# Edits to a minibinder against a FAS1 domain-containing protein

Target, a FAS1 domain-containing protein: MLALAAGPAAAADKADIVDTAVAAGSFKTLATALTEADLVKALKGKGPFTVFAPTDEAFKALPEGTVAELLKPENKKKLSAILTYHVVSGKVMASEVVKLKEAETLNGKKVSIAVKDGEVMVDGAKVVKTDIACSNGVIHVIDKVLLPKDEAKKKSASTGTGHATYTSAEAAPTCPASSN

Starting binder: SNSSEDEEIVRELAKLDDPMLAIIIKRYRDEKDGKKKRKIIRKLKKIYEIIYPEDFRKRLKNQ

Predicted starting complex, target first:
């Protein structure tokens, strides 16, 4: 007598990428961003997709004001470009990721993949958890938000401080306002 | 349209202490134009449904 009543039904109930990320409890900002960019329906599609999912803490590491800027209506396409940069078409397990030097994202641009001290890095973000299985793909958890090259073009510190002069900066005028 | 339920949803989202949600919630609370305010709450409700799908379904049934 085969007693399969519990096994097959439970196996068929795997959640999609979006629902899986939400259930994990550490991807609220990602879920919010996907909703703002109108990408939730796409990621609930057939896939398969591989998503490099930044945690809520990864979003907090972004420069101050970055999130507010991306939420401006005129920047919805930019937000979408950033989010699709986290998505690779196909089901790419960690064992396959480590063999790649780069992967093309749905953004059309490529992320760089490296292994450093036995840890997988994607554009310098550390992969902290791998191979979270979903009904329509797989999630790999990363500790930094991936920014496409155009979005990551924050200059490193100004080049050589340029032409800083030694002349004392003009003393700030000390005019305390007592006006109403 | 149902400001009491809308305010409960916004309050629950605010409890998540998420910086992106906080920006959207502030826009909702500061918005004076009824059409624009309704557009923002629709988006917040979509976010709520994704984060709390079971609770969202219960709220719909109990209205």
């Amino acid at each position: 007598m085969l007693a399969l009543a519990a096994g097959p039904a439970a196996a068929a109930d795997k959640a999609d990428i979006v629902d899986t990320a939400v259930a994990a409890g550490s991807f609220k900002t990602l879920a919010t961003a996907l909703t703002e960019a109108d990408l939730v329906k796409a990621l609930k599609g057939k896939g398969p997709f591989t998503v490099f999912a930044p945690t809520d803490e990864a979003f907090k590491a972004l420069p101050e004001g970055t999130v507010a800027e991306l939420l401006k209506p005129e920047n919805k396409k930019k937000l979408s470009a950033i989010l699709t940069y986290h998505v690779v078409s196909g089901k790419v397990m960690a064992s396959e990721v480590v063999k790649l030097k780069e992967a093309e994202t749905l953004n059309g641009k490529k992320v760089s993949i490296a292994v450093k001290d036995g840890e997988v890095m994607v554009d310098g973000a550390k992969v902290v958890k791998t191979d979270i299985a979903c009904s329509n793909g797989v999630i790999h958890v990363i500790d930094k938000v991936l920014l496409p090259k155009d979005e990551a073009k924050k200059k490193s510190a100004s080049t050589g401080t340029g032409h800083a002069t030694y002349t004392s900066a003009e003393a700030a005028p000390t005019c305390p306002a007592s006006s109403n | 349209s149902n400001s009491s339920e809308d305010e409960e949803i916004v309050r629950e989202l605010a409890k998540l202490d998420d910086p992106m949600l906080a920006i959207i919630i502030k826009r909702y609370r500061d918005e004076k134009d009824g059409k624009k305010k309704r557009k923002i709450i629709r988006k917040l409700k979509k976010i709520y449904e994704i984060i709390y799908p079971e609770d969202f379904r219960k709220r719909l049934k109990n209205q």

All structures were modelled, and every effect on binding was predicted from those interfaces rather than measured.

## D18H+R27E+I50K

The D18H+R27E+I50K candidate was predicted to bind far worse than the starting design, the first baseline. In the binder, loop residue D18 had hydrogen-bonded to target T29, R27 in helix 2 had bonded to the backbone of target L71, and I50 in helix 3 had rested against target V40. The candidate could not be placed reliably, and no single edit could be blamed.

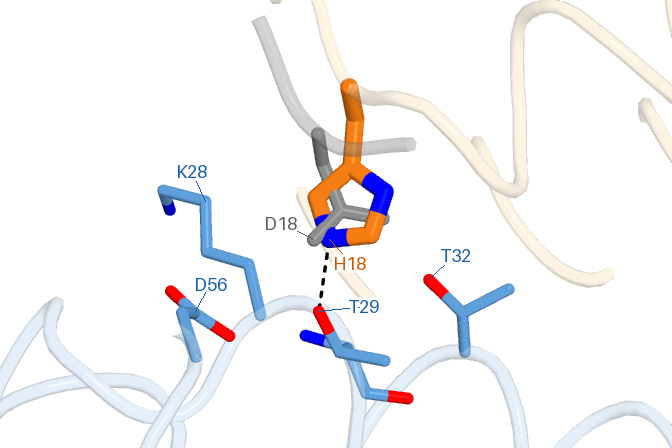
D18H, with the old side chain gray, the new one orange, and target K28, T29, T32 and D56 blue. Only one of the repeated predictions is pictured each time, with dashes for its possible hydrogen bonds; the text counts only contacts that most of the models share.

## D18Y+I47F+I51L

The modelled complex suggested that D18Y+I47F+I51L greatly loosened binding. Binder I47 had lain against target T32 and T35, while its helix 3 neighbour I51 only grazed target V22. The new aromatic rings may have been too bulky, but the binding geometry was too uncertain to tell.

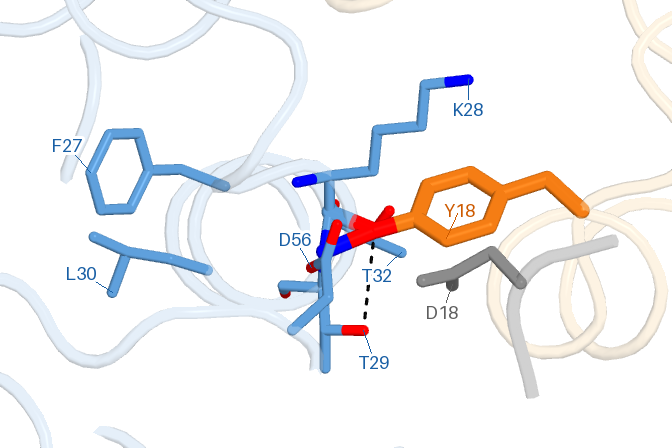
D18Y near target K28, T29, T32 and D56.

## K43D

K43D sharply weakened predicted binding. In helix 3 of the binder, K43 had formed a salt bridge with target D38 and a hydrogen bond to the backbone of target T35. No dependable complex emerged with aspartate, which cannot donate that bond and would probably be repelled by D38.

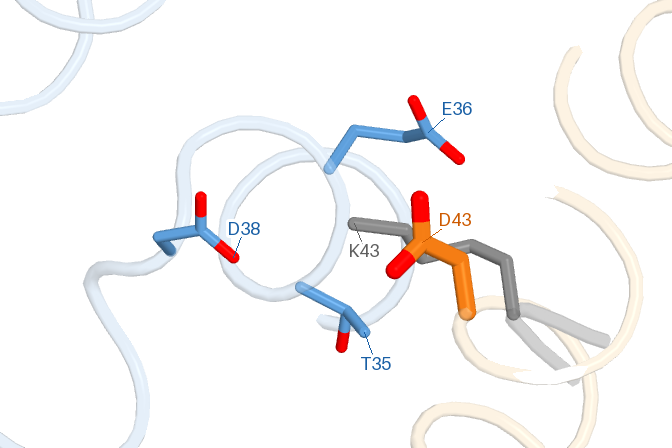
K43D beside target T35, E36 and D38.

## D18N

The model suggested that D18N enhanced recognition of the target, and it entered the baseline. The binder's aspartate had bonded to both the side chain and backbone of target T29, but sat near the like-charged target D56. Asparagine kept a hydrogen bond to T29, though not the backbone one, and removing the charge plausibly relieved repulsion. Binder M20 also gained contact with target F59, and binder I50 with target V22.

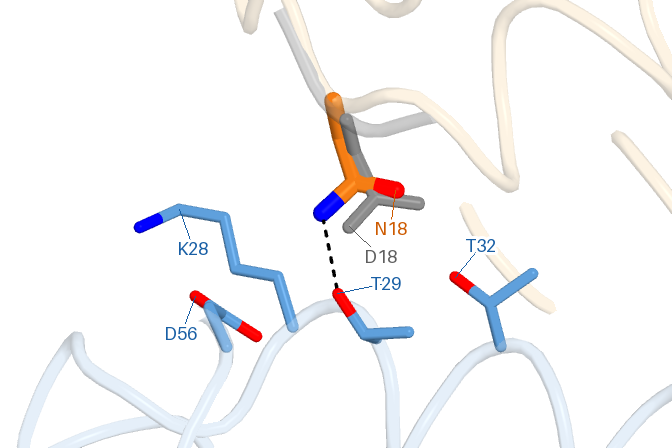
D18N with target K28, T29, T32 and D56.

## K36E+K46Q+I51L

K36E+K46Q+I51L left predicted affinity higher than before, and all three edits were carried forward. Binder position 36 had no lasting target contact in either form, and Q46 only brushed target T35, where lysine had rested. L51 settled against target V22 and K28, which isoleucine had scarcely engaged. Binder I50 lost its V22 contact, and binder K43 a bond to the backbone of target E36. Leucine's fit may have helped, but the edits were not separated.

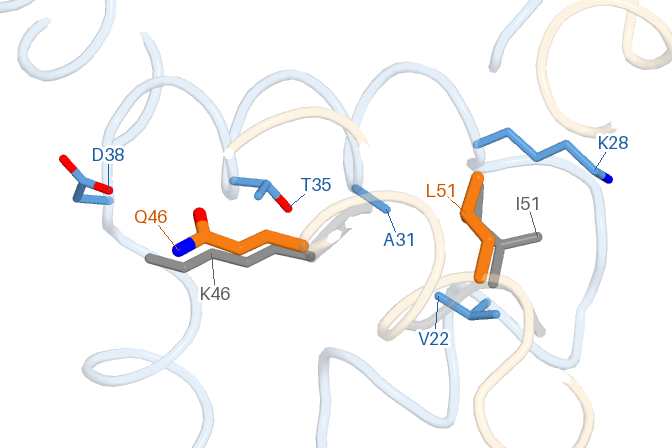
I51L and K46Q with target V22, K28, A31, T35 and D38.

## S4R+Y52M+F56Y

The S4R+Y52M+F56Y candidate was expected to bind better, and it became the baseline. These binder positions lay in helix 1, a loop and helix 4, respectively. None touched the target consistently before or after, so the contacts did not explain the gain.

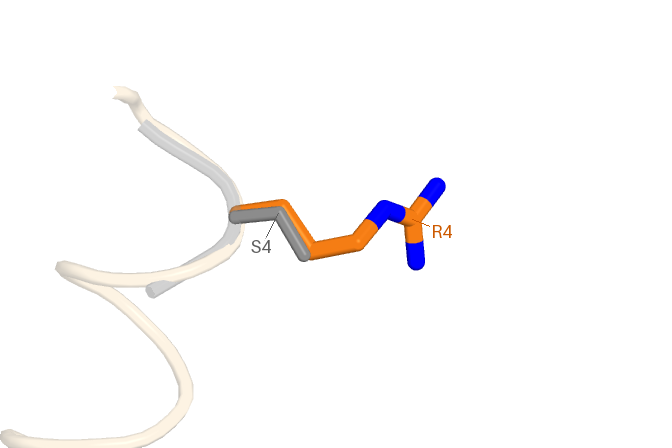
S4R, with no target residue close enough to be drawn.

## L21R

The modelled complex suggested that L21R loosened binding severely. Binder L21, in helix 2, had leaned on target T32, whose methyl group offers a small nonpolar surface. With arginine the binder found no reliable placement, perhaps because a long, charged side chain could not reproduce leucine's close fit.

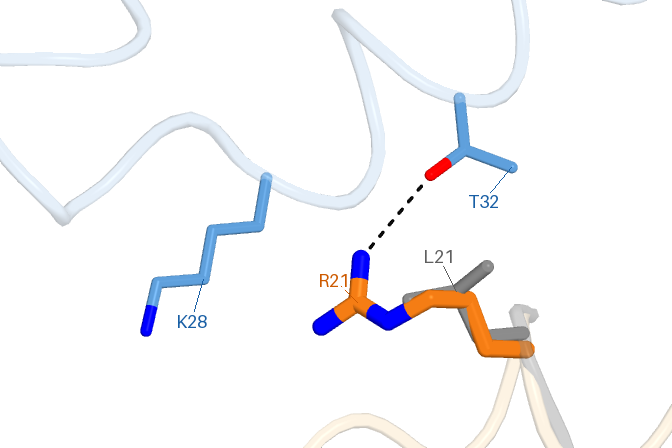
L21R near target K28 and T32.

## L21Y+Q46N+I50V

L21Y+Q46N+I50V greatly weakened predicted binding, and the arrangement of the complex became uncertain. Tyrosine enlarged the binder side chain facing target T32, while valine shortened the one facing target V40. Either could have spoiled the fit. Binder Q46 had only skimmed target T35 and D38, so it had little contact to lose.

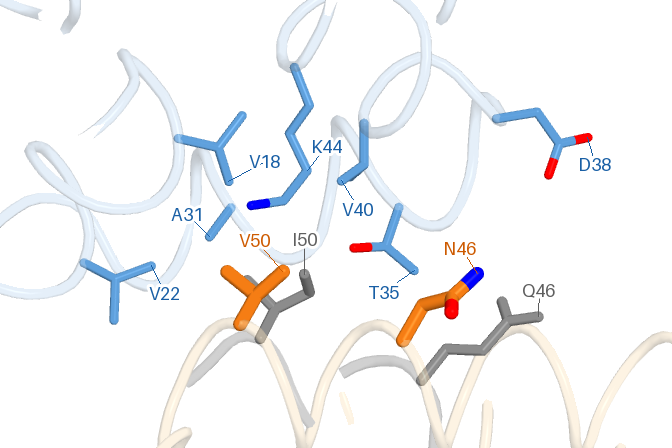
I50V and Q46N with target V22, A31, T35, D38 and V40 among the residues drawn.

## L16T+N18K+L21A

The model suggested that L16T+N18K+L21A badly hindered recognition. Binder L16, in helix 1, had lain against target K28, N18 had bonded to target T29, and L21 had covered target T32. Shrinking both leucines removed nonpolar surface, and lysine lengthened the loop side chain. With no trustworthy complex, these effects could not be told apart.

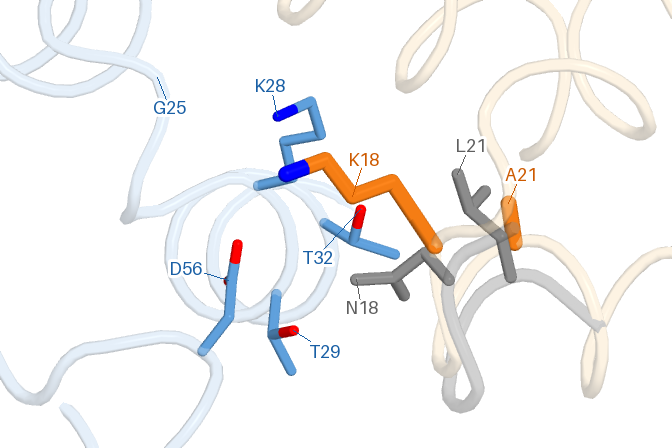
N18K and L21A, laid onto the earlier design's pose, near target K28, T29, T32 and D56.

## R27K+K43G+L51M

R27K+K43G+L51M left predicted affinity far lower than before. The edits altered the binder's contacts with target L71 (from R27), T35, E36 and D38 (from K43), and V22 and K28 (from L51), and no convincing placement remained. Glycine was the most drastic change, since it cannot form a salt bridge and tends to destabilize helices, but its share was not isolated.

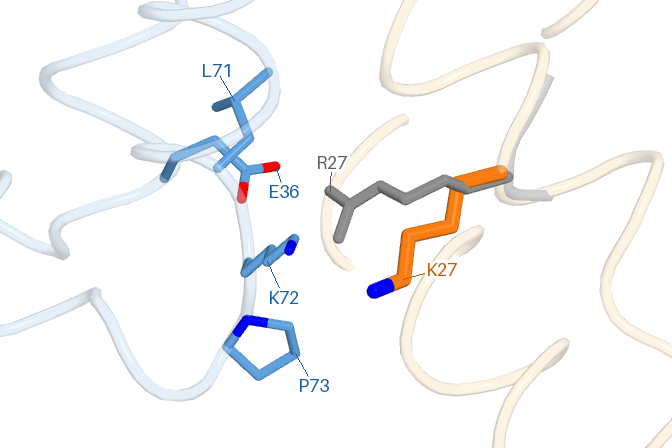
R27K, laid onto the earlier design's pose, beside target E36, L71, K72 and P73.

## E12D+N18S+K39R

The E12D+N18S+K39R candidate was predicted to bind worse. Binder position 12 made no regular target contact with either acid, and binder R39 gained only a glancing touch on target P73. S18 lost the hydrogen bond to target T29, perhaps because serine was too short. That loss was a plausible cause, although it was not tested alone.

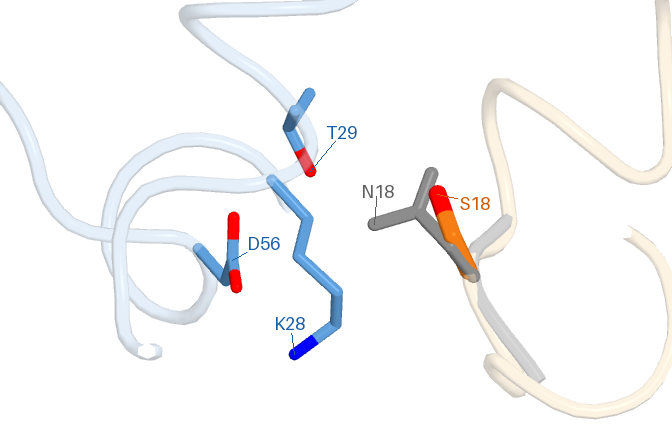
N18S with target K28, T29 and D56.

## N18Q+I23E+L51Q

The modelled complex suggested that N18Q+I23E+L51Q loosened binding considerably. Binder Q18 left target T29, lying against K28 and bonding to T32 instead. In helix 2, E23 kept isoleucine's contacts with target A68 and L71 but lost V67, bringing a charge to a nonpolar patch. Q51 gave up target V22, touched A31, and bonded to T32 and the K28 backbone.

Binder L16, P19 and L21 also lost their contacts with target K28, K60 and T32, respectively. The new hydrogen bonds apparently did not compensate for the lost packing.

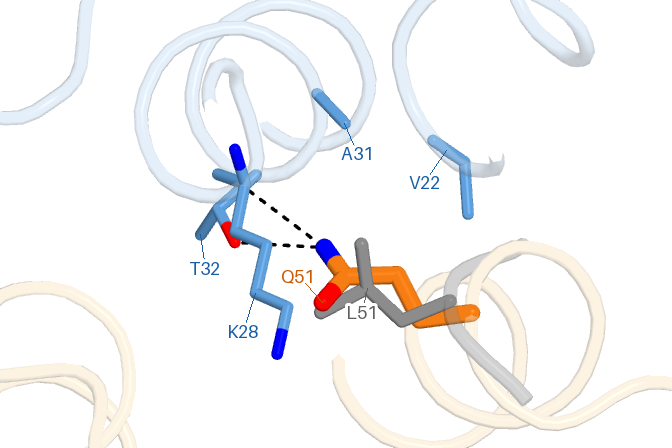
L51Q with target V22, K28, A31 and T32.

## I47E

I47E weakened predicted binding by a large margin. Binder I47 had fitted against target T32 and T35, and the glutamate candidate had no well-defined bound position. Although threonines are polar, these probably offered a surface suited to hydrocarbon, where burying a carboxylate near target E36 would be costly.

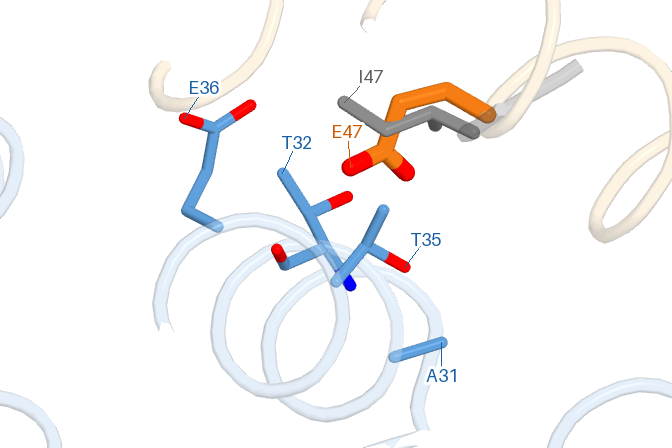
I47E beside target A31, T32, T35 and E36.

## R27P

The model suggested that R27P hindered recognition. Binder R27 had both rested on target L71 and hydrogen-bonded to its backbone, whereas proline made no persistent target contact. Losing arginine's reach was a likely cause, though proline may also have disturbed helix 2.

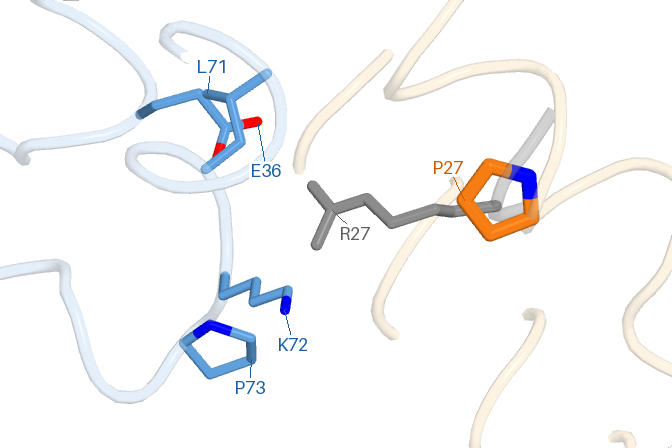
R27P near target E36, L71, K72 and P73.

## L16Q

L16Q left predicted affinity lower than before. Binder Q16 hydrogen-bonded to target K28, against which leucine had packed, and binder D17 gained a salt bridge with target K60. However, binder N18 switched its bond from target T29 to T32, and binder L21 lost contact with T32. The added polar contacts seemed to cost more in neighbouring fit than they returned.

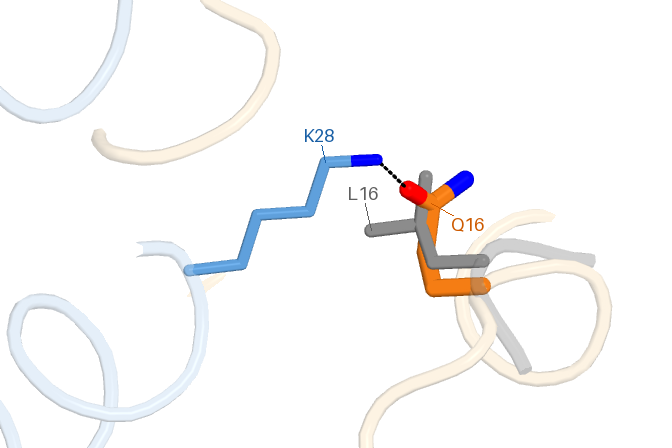
L16Q beside target K28.

## R27A+I50Y+L51Y

The R27A+I50Y+L51Y candidate was expected to bind far worse, and its position on the target was unresolved. Alanine removed the binder side chain that bonded to target L71, while tyrosines replaced the aliphatic residues facing target V40, V22 and K28. Crowding by the adjacent rings was possible, but could not be distinguished from the loss of arginine.

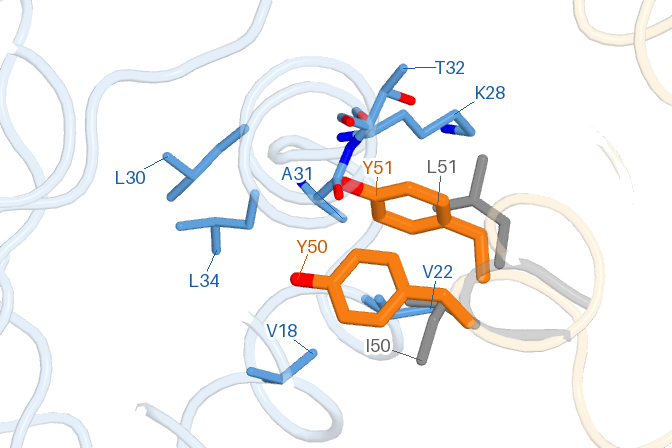
L51Y and I50Y, laid onto the earlier design's pose, with target V18, V22, K28, A31 and T32 among the residues drawn.

## The final design

The best design carried S4R+D18N+K36E+K46Q+I51L+Y52M+F56Y. It was predicted to bind far better than the start, with a confidently modelled interface.

Final binder: SNSREDEEIVRELAKLDNPMLAIIIKRYRDEKDGKEKRKIIRKLKQIYEILMPEDYRKRLKNQ

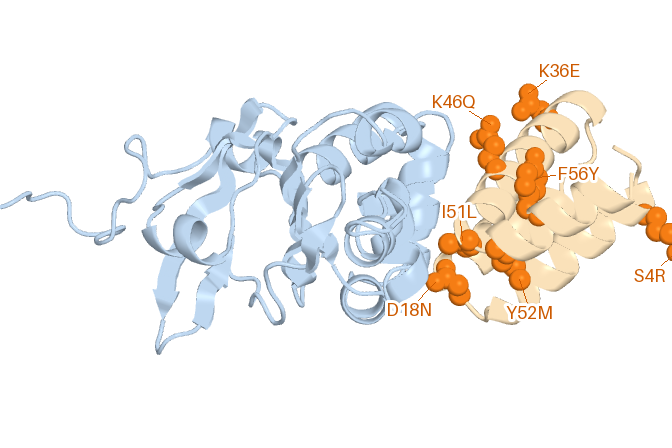
The whole final complex, with the target pale blue, the binder pale orange, and side chains that differ from the start as orange spheres.

## What this target wants from a binder

The predictions favored a largely nonpolar face built on binder helices 2 and 3. M20 lay against target T29, T32, A33, F59, V67 and L71, flanked by P19 on K60, I23 on V67, A68 and L71, and I24 on E36 and L71. Of these binder residues, only I23 was edited, and never alone.

Single edits supported leucine at binder positions 16 and 21, against target K28 and T32, and isoleucine at 47, against T32 and T35. The support for I50 against target V40, and for L51 against V22 and K28, came only from combined edits.

Among polar residues, the predictions favored a neutral asparagine at binder position 18, bonding to target T29 without placing a negative charge near D56. They also favored arginine at 27 for the backbone of target L71, and lysine at 43 for target D38 and the T35 backbone.

They disfavored acids at binder positions 43 and 47, arginine at 21, proline at 27, and trading nonpolar fit for extra hydrogen bonds. Every candidate that introduced an aromatic ring at the interface was also predicted to bind far worse, although each carried other edits too.